User: An arginine, one of an adjacent pair on a strand, stands out among the leucines of a site on gamma-glutamylcyclotransferase from Hyphomicrobiales. How does this nanobody meet that site?

Target: MPLYFAYGANMDVAAMTTRCPKSRPLGLARLAGRRFIVMEAGYASVVRDTRTFVHGLLWDLALSDTPALDRYEEVSHGLYRKAVLPVSRRPAGFVQALIYIGSSAREGAPKSGYLENVIASARALGLPALYISHLESLLPTRC

Starting nanobody: EVQLVESGGGVVQPGGSLRLSCVASRIDVSKRMMAWYRQTPGNQRDWLATILVNGSTFYADSVKGRFTVSRDNAKNTVYLQMNSLRPEDTALYYCRDLTYGYWGQGTLVTVSS

Folding the sequences together gives this model.
């Protein structure tokens, strides 16, 4: 079964379990040389940034779940593209993982409630506090 | 050095119950995703249950409704309550820190009449 690195909405284990019922969480991983953004469409993506990491959840993705995941990511409509990139895990080593990268590198405001849910998932997974603070800095100012 | 030490395994009749414990050292289980796995000879380790940092729990279909994962942060311990045990549940049971990938050494559970 392919490994899948989730850094956005699919860090929500309950939602992902509904969407991909045969898939299971494997643990935390990091994608080096990338930075988390909210792209102009209002959803998460990653862009190149040589000094940063994107933190996320590694999934053991069941082959039977791959079509549902591709539909959710709107691959056929060009919202996300698929890539296979190395992600690092502990205690050591890299694994090749499927990742969905947004079609735009232009930043914009998150869809209502979207980033709040990503942040809640990051807390539930125990992602580093400084990384969570970075995600929080991307929320719209309410004033 | 991180250590995960499982205990509570033993021999039990079908339909019986056991509670496994996993005591952690040098990590704080309240800040980790923790999981239970099991392994029969000649097979890969099978995932059974996960508890997230926020306390949410998830289970494999084979154990859903029979097994419960929990933790006691004051004792730095993760539990697996196993009810309605079957001969097929006979295996070596492992605790795992999913956040960093550490494994325990395992505790043997045998379900036989």
């Amino acid at each position: 079964m392919p490994l899948y690195f989730a850094y956005g909405a699919n860090m929500d284990v309950a939602a992902m379990t509904t969407r991909c019922p045969k898939s299971r969480p494997l643990g935390l991983a990091r994608l080096a040389g990338r930075r988390f953004i909210v792209m102009e469409a209002g959803y998460a993506s990653v862009v190149r940034d040589t000094r940063t990491f994107v933190h996320g959840l590694l999934w053991d993705l069941a082959l039977s779940d791959t079509p549902a995941l591709d539909r959710y990511e709107e691959v056929s409509h060009g919202l996300y593209r698929k890539a296979v990139l190395p992600v690092s895990r502990r205690p050591a080593g890299f694994v090749q993982a499927l990742i969905y990268i947004g079609s735009s590198a232009r930043e914009g405001a998150p869809k209502s409630g979207y980033l709040e849910n990503v942040i809640a998932s990051a807390r539930a997974l125990g992602l580093p506090a400084l990384y969570i603070s970075h995600l929080e800095s991307l929320l719209p100012t309410r004033c | 050095e991180v250590q995960l030490v499982e205990s509570g395994g033993g021999v039990v009749q079908p339909g019986g119950s056991l509670r496994l414990s996993c005591v952690a050292s040098r990590i704080d289980v309240s800040k980790r995703m923790m999981a239970w796995y099991r392994q029969t000879p000649g097979n890969q380790r099978d995932w059974l249950a996960t508890i997230l940092v926020n306390g949410s729990t998830f289970y494999a279909d084979s154990v859903k409704g029979r097994f419960t994962v929990s933790r006691d942060n004051a004792k730095n311990t993760v539990y697996l309550q196993m009810n309605s045990l079957r001969p097929e549940d006979t295996a070596l049971y492992y605790c795992r820190d999913l956040t960093y990938g550490y494994w325990g050494q395992g505790t043997l559970v045998t379900v036989s009449s």

Expert: Numbering each chain sequentially, that arginine is target Arg90, and the binder's CDR3 loop rests against it. CDR1 meets target Leu28 and Leu125, while CDR2 covers the target's helical Val13, Ala14 and Ala124. Every structure, gain, loss and neutral effect here is computed, not measured. Each mutant is compared with the template, the best design so far.

User: What do M33F and Y100E do together?

Expert: They are predicted to be advantageous, and both enter the template. In CDR1, Phe33 keeps methionine's contacts and adds target Leu57. In CDR3, Glu100 lies against target Arg90 as tyrosine does, but adds a salt bridge. Binder Leu98 also gains a backbone hydrogen bond with target Leu28. Either swap could be responsible.

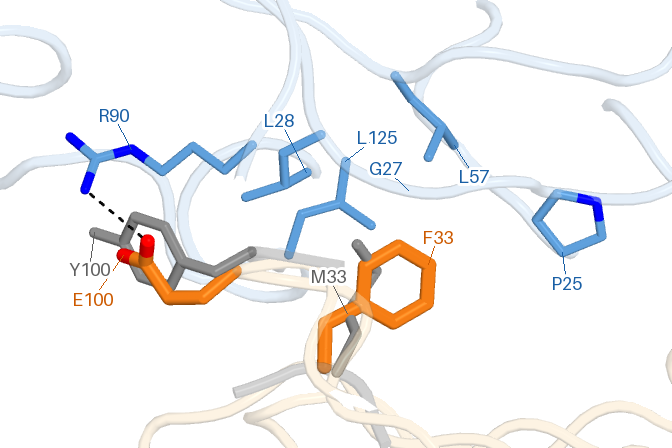
M33F and Y100E, old side chains gray and new orange, with target Leu28, Leu57, Arg90 and Leu125 in blue. Throughout, dashed lines are the polar contacts of just the one model drawn; a bond that most other predictions lack is treated as absent in the text.

User: What about V53M in CDR2?

Expert: It scores below the template. Methionine keeps valine's backbone hydrogen bond to target Ala124 and reaches nothing new, while binder Asn54 loses touch with that alanine, a possible cost.

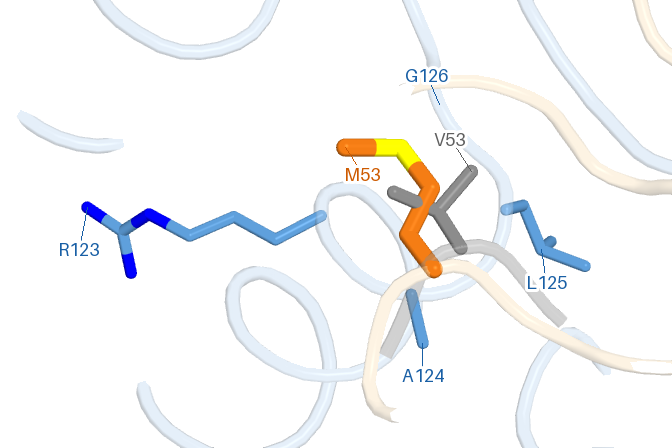
V53M beside target Ala124 and Gly126.

User: And F58Y with E100Y?

Expert: This mutant is predicted to bind worse. Tyr58 in CDR2 covers target Val13 and Ala14 just as phenylalanine does. Tyr100 gives up the salt bridge to target Arg90, which seems the likelier cause.

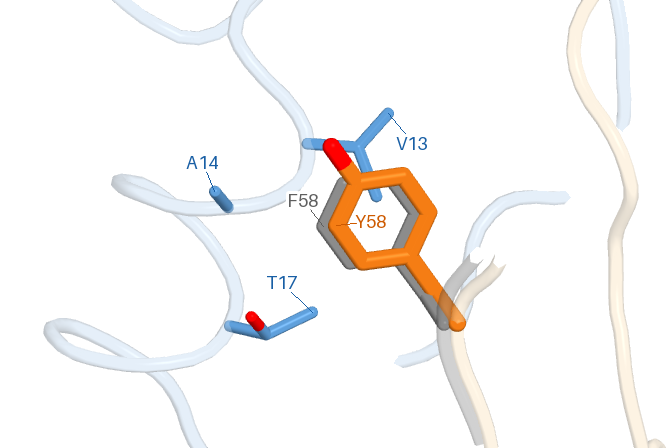
F58Y with target Val13, Ala14 and Thr17.

User: How do L52D and L98M fare?

Expert: They score above the template and are carried forward. Met98 in CDR3 keeps the backbone bond and extends from target Gly27 to Pro25 and Leu26, perhaps because its flexible chain can follow the strand. Asp52 in CDR2 leaves target Val13 but stays on Ala124. Neither swap can be credited alone.

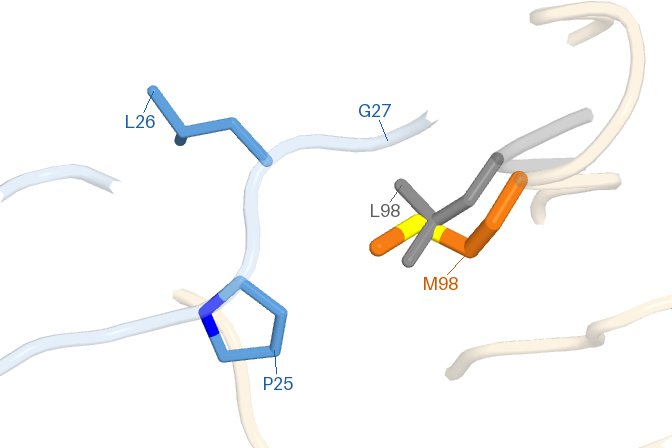
L98M along target Pro25, Leu26 and Gly27.

User: What happens with F58V?

Expert: It is predicted to bind better and becomes the template. Val58 retains target Val13 and Ala14 and adds Thr17, while binder Phe33 picks up target Val13. A compact, branched hydrophobe may fit this helix more closely than a ring.

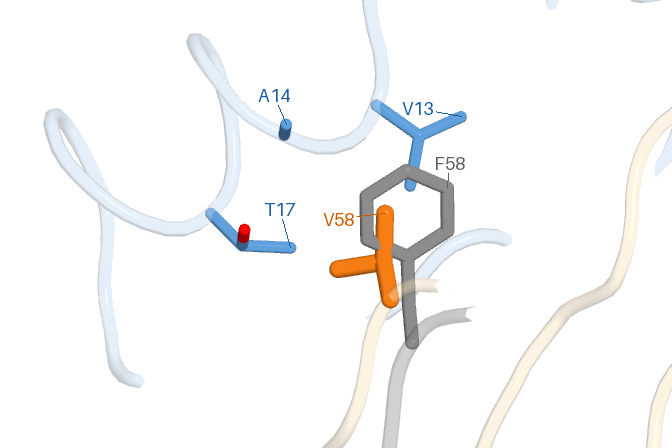
F58V with target Val13, Ala14 and Thr17.

User: And V53Y plus V58T?

Expert: The pair is predicted to be damaging. Tyr53 spreads from target Ala124 onto Leu125 and Gly126, but the more polar Thr58 loses target Thr17. That loss or the ring's bulk could be the cause.

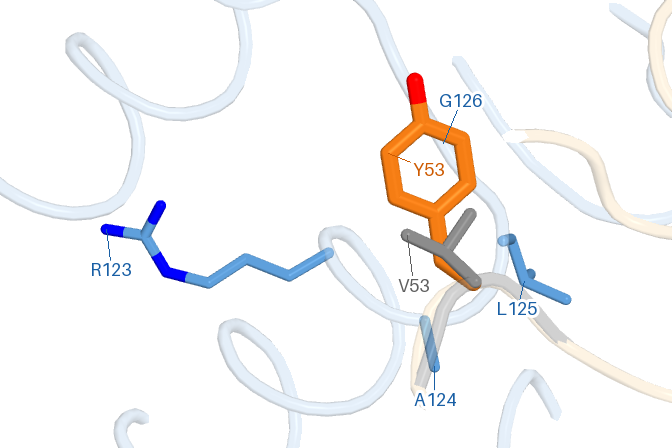
V53Y near target Ala124, Leu125 and Gly126.

User: What of D52Y with T99E?

Expert: This mutant scores below the template. Tyr52 adds contacts with target Val13 and Leu125 and hydrogen bonds to the Val13 backbone, while Glu99 in CDR3 stays on target Leu28. Binder Val58 loses target Thr17, so the tyrosine may disturb the fit along the helix.

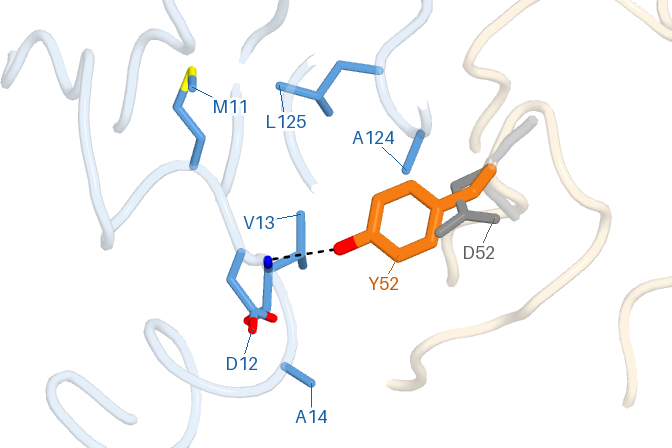
D52Y among target Val13, Ala124 and Leu125.

User: And D52Y with R96S?

Expert: That is predicted to bind far worse. Tyr52 behaves as before. In CDR3, Arg96 hydrogen bonds to the backbone of target Leu26, whereas the short Ser96 makes no lasting contact, which plausibly explains the steeper drop.

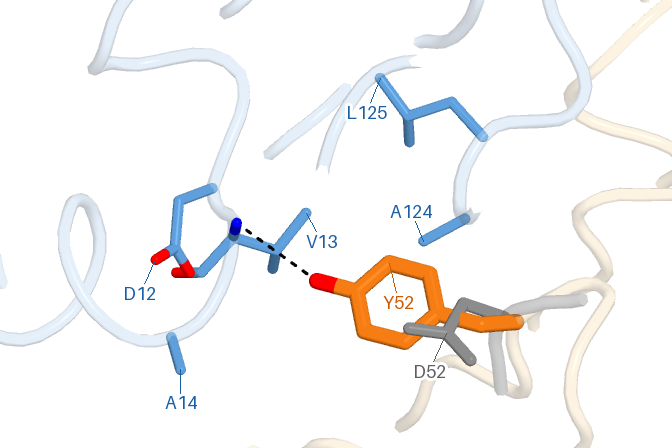
D52Y with target Asp12, Val13, Ala124 and Leu125.

User: What does T99S do alone?

Expert: It is predicted to be tolerated, and the template stays. Threonine rests on target Leu28, while serine only grazes it, suggesting that the methyl group contributes little.

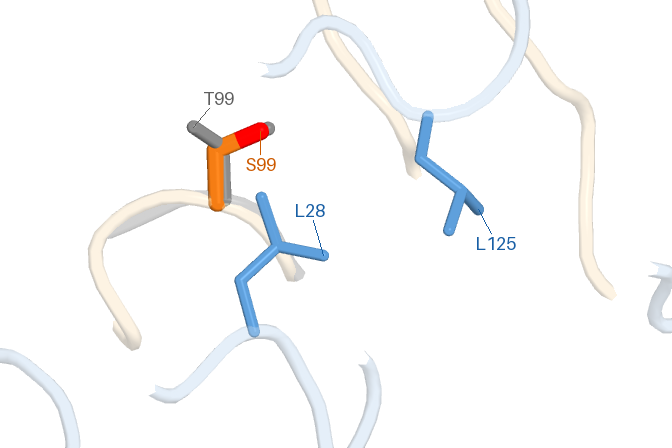
T99S near target Leu28 and Leu125.

User: How about T50Y and G101R?

Expert: They are predicted to be severely damaging. Both original residues hardly reach the target. Tyr50 in CDR2 now meets target Val13, which binder Val58 loses. Arg101 in CDR3 hydrogen bonds to the backbone of target Arg90 and Ala92, but brings positive charge near Arg89. Repulsion or crowding may outweigh the new bonds.

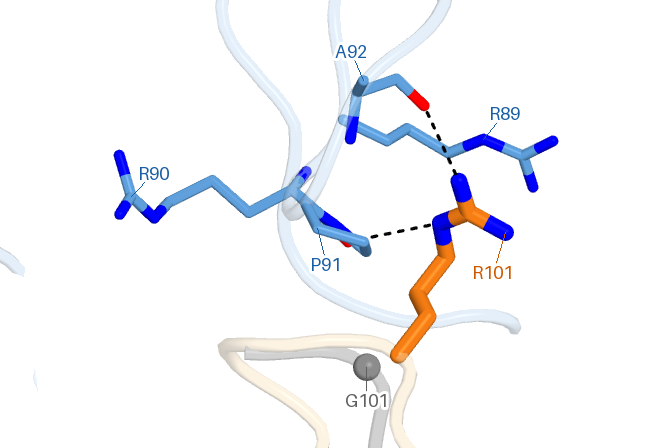
G101R beside target Arg89, Arg90, Pro91 and Ala92.

User: What about D52R?

Expert: It scores below the template. Arg52 keeps aspartate's contact with target Ala124 and adds a salt bridge to target Asp12, so the contacts do not explain the decline.

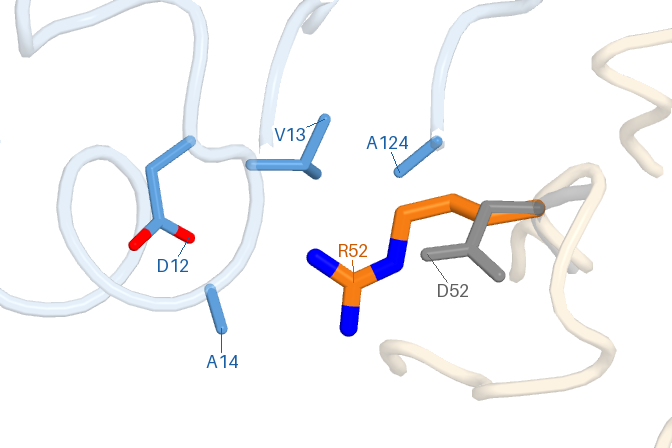
D52R with target Asp12 and Ala124.

User: And T50L with V53F?

Expert: The mutant is predicted to bind worse. Leu50 settles on target Val13 and Phe53 adds target Gly126, but binder Phe33, Val58 and Met98 lose target Val13, Thr17 and Gly27, respectively. The larger side chains may displace their neighbors.

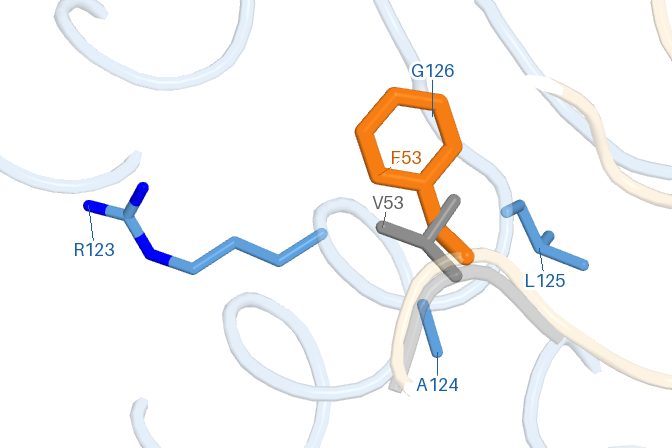
V53F beside target Ala124 and Gly126.

User: How does V58R fare?

Expert: This swap is predicted to be damaging. Arg58 holds target Val13 and Ala14 but misses Thr17, as phenylalanine, tyrosine and threonine do, supporting the idea that valine's fit matters.

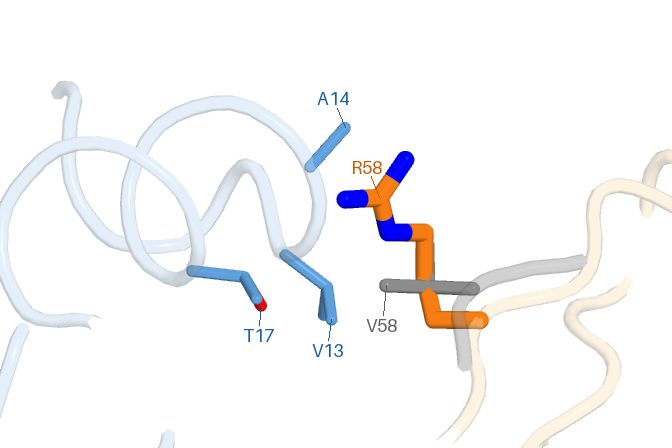
V58R with target Val13, Ala14 and Thr17.

User: What do F33I and M98F do?

Expert: They score about level with the template, which is retained. Ile33 keeps target Leu125 but loses Val13, while Phe98 preserves methionine's strand contacts and adds target Leu57. The two hydrophobic swaps may each be mild, or may offset one another.

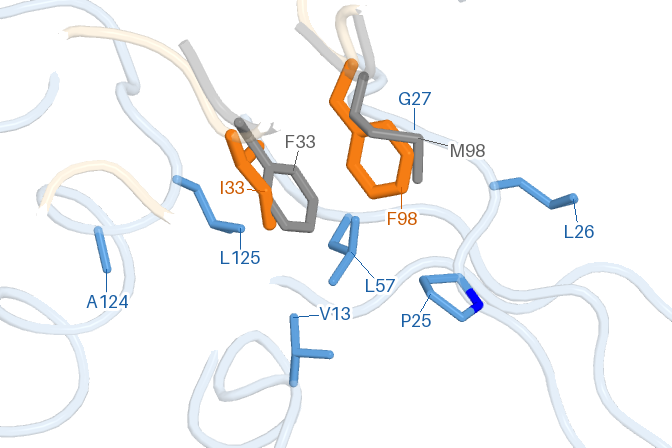
F33I and M98F with target Val13, Pro25, Leu57 and Leu125.

User: And R96Y?

Expert: It is predicted to be tolerated, leaving the template unchanged. Tyr96 keeps the bond to the target Leu26 backbone and replaces a like-charge encounter with target Arg89 by a hydrogen bond. Since that brings no clear gain, reaching the backbone may matter more than charge here.

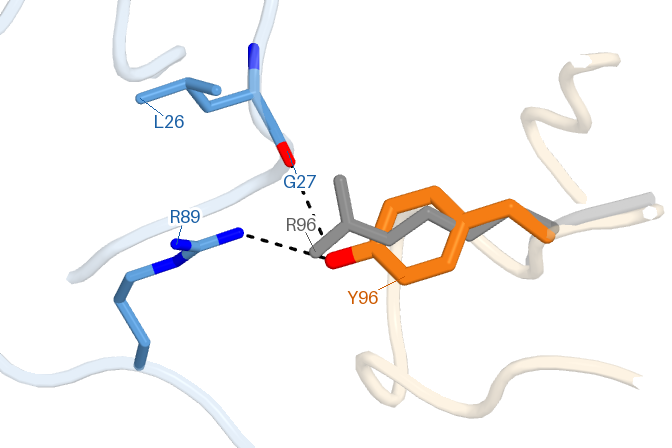
R96Y near target Leu26 and Arg89.

User: What about F33H with T99D?

Expert: The pair scores far below the template. Neither new residue can be placed reliably, so there are no new contacts to interpret. Phe33 and Thr99 face target Val13, Leu125 and Leu28, a greasy patch that may be a poor home for histidine and aspartate together.

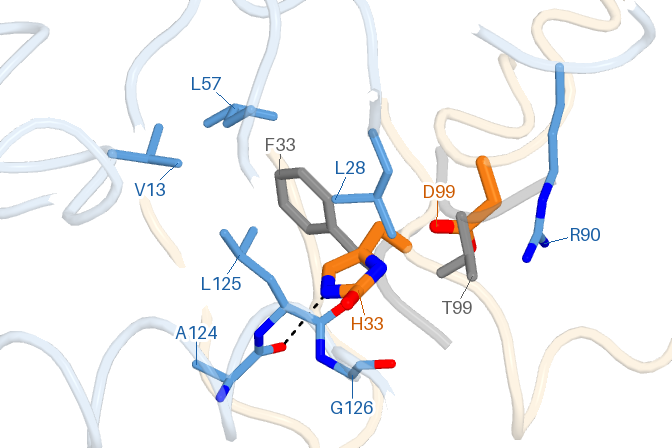
F33H and T99D with target Val13, Leu28 and Leu125.

User: Which design is best overall?

Expert: The one carrying M33F, L52D, F58V, L98M and Y100E. It is predicted to bind far better than the start, with a confidently modelled interface.

Its sequence: EVQLVESGGGVVQPGGSLRLSCVASRIDVSKRFMAWYRQTPGNQRDWLATIDVNGSTVYADSVKGRFTVSRDNAKNTVYLQMNSLRPEDTALYYCRDMTEGYWGQGTLVTVSS

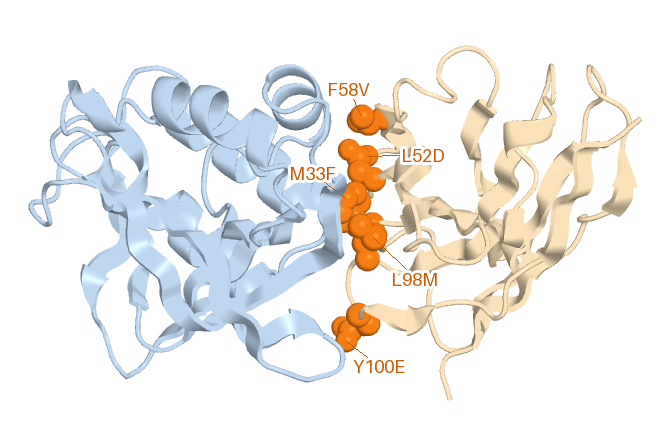
The final complex, target pale blue and binder pale orange, with side chains changed from the start as orange spheres.

User: What does this target want from a binder?

Expert: The predictions favor hydrophobic side chains at binder positions 33, 58 and 98: phenylalanine against target Val13 and Leu125, compact valine reaching Thr17, and methionine along Pro25 to Gly27. Isoleucine at 33 with phenylalanine at 98 does about as well. Only Val58's benefit is isolated by a single swap.

Around these, they favor an acid at 100 for target Arg90, and a side chain at 96 long enough to hydrogen bond to the target Leu26 backbone. Binder Val53 and Met98 make backbone bonds to target Ala124 and Leu28. From the framework, Tyr37 bonds to the target Pro25 backbone, Asp46 pairs with target Arg24, and Trp47 rests on both.

The predictions disfavor arginine at 52 or 58 and methionine at 53. Paired swaps also caution against bulk at 50, 52 and 53, serine at 96, arginine at 101, and histidine at 33 with aspartate at 99. Extra contacts alone do not make a design score higher.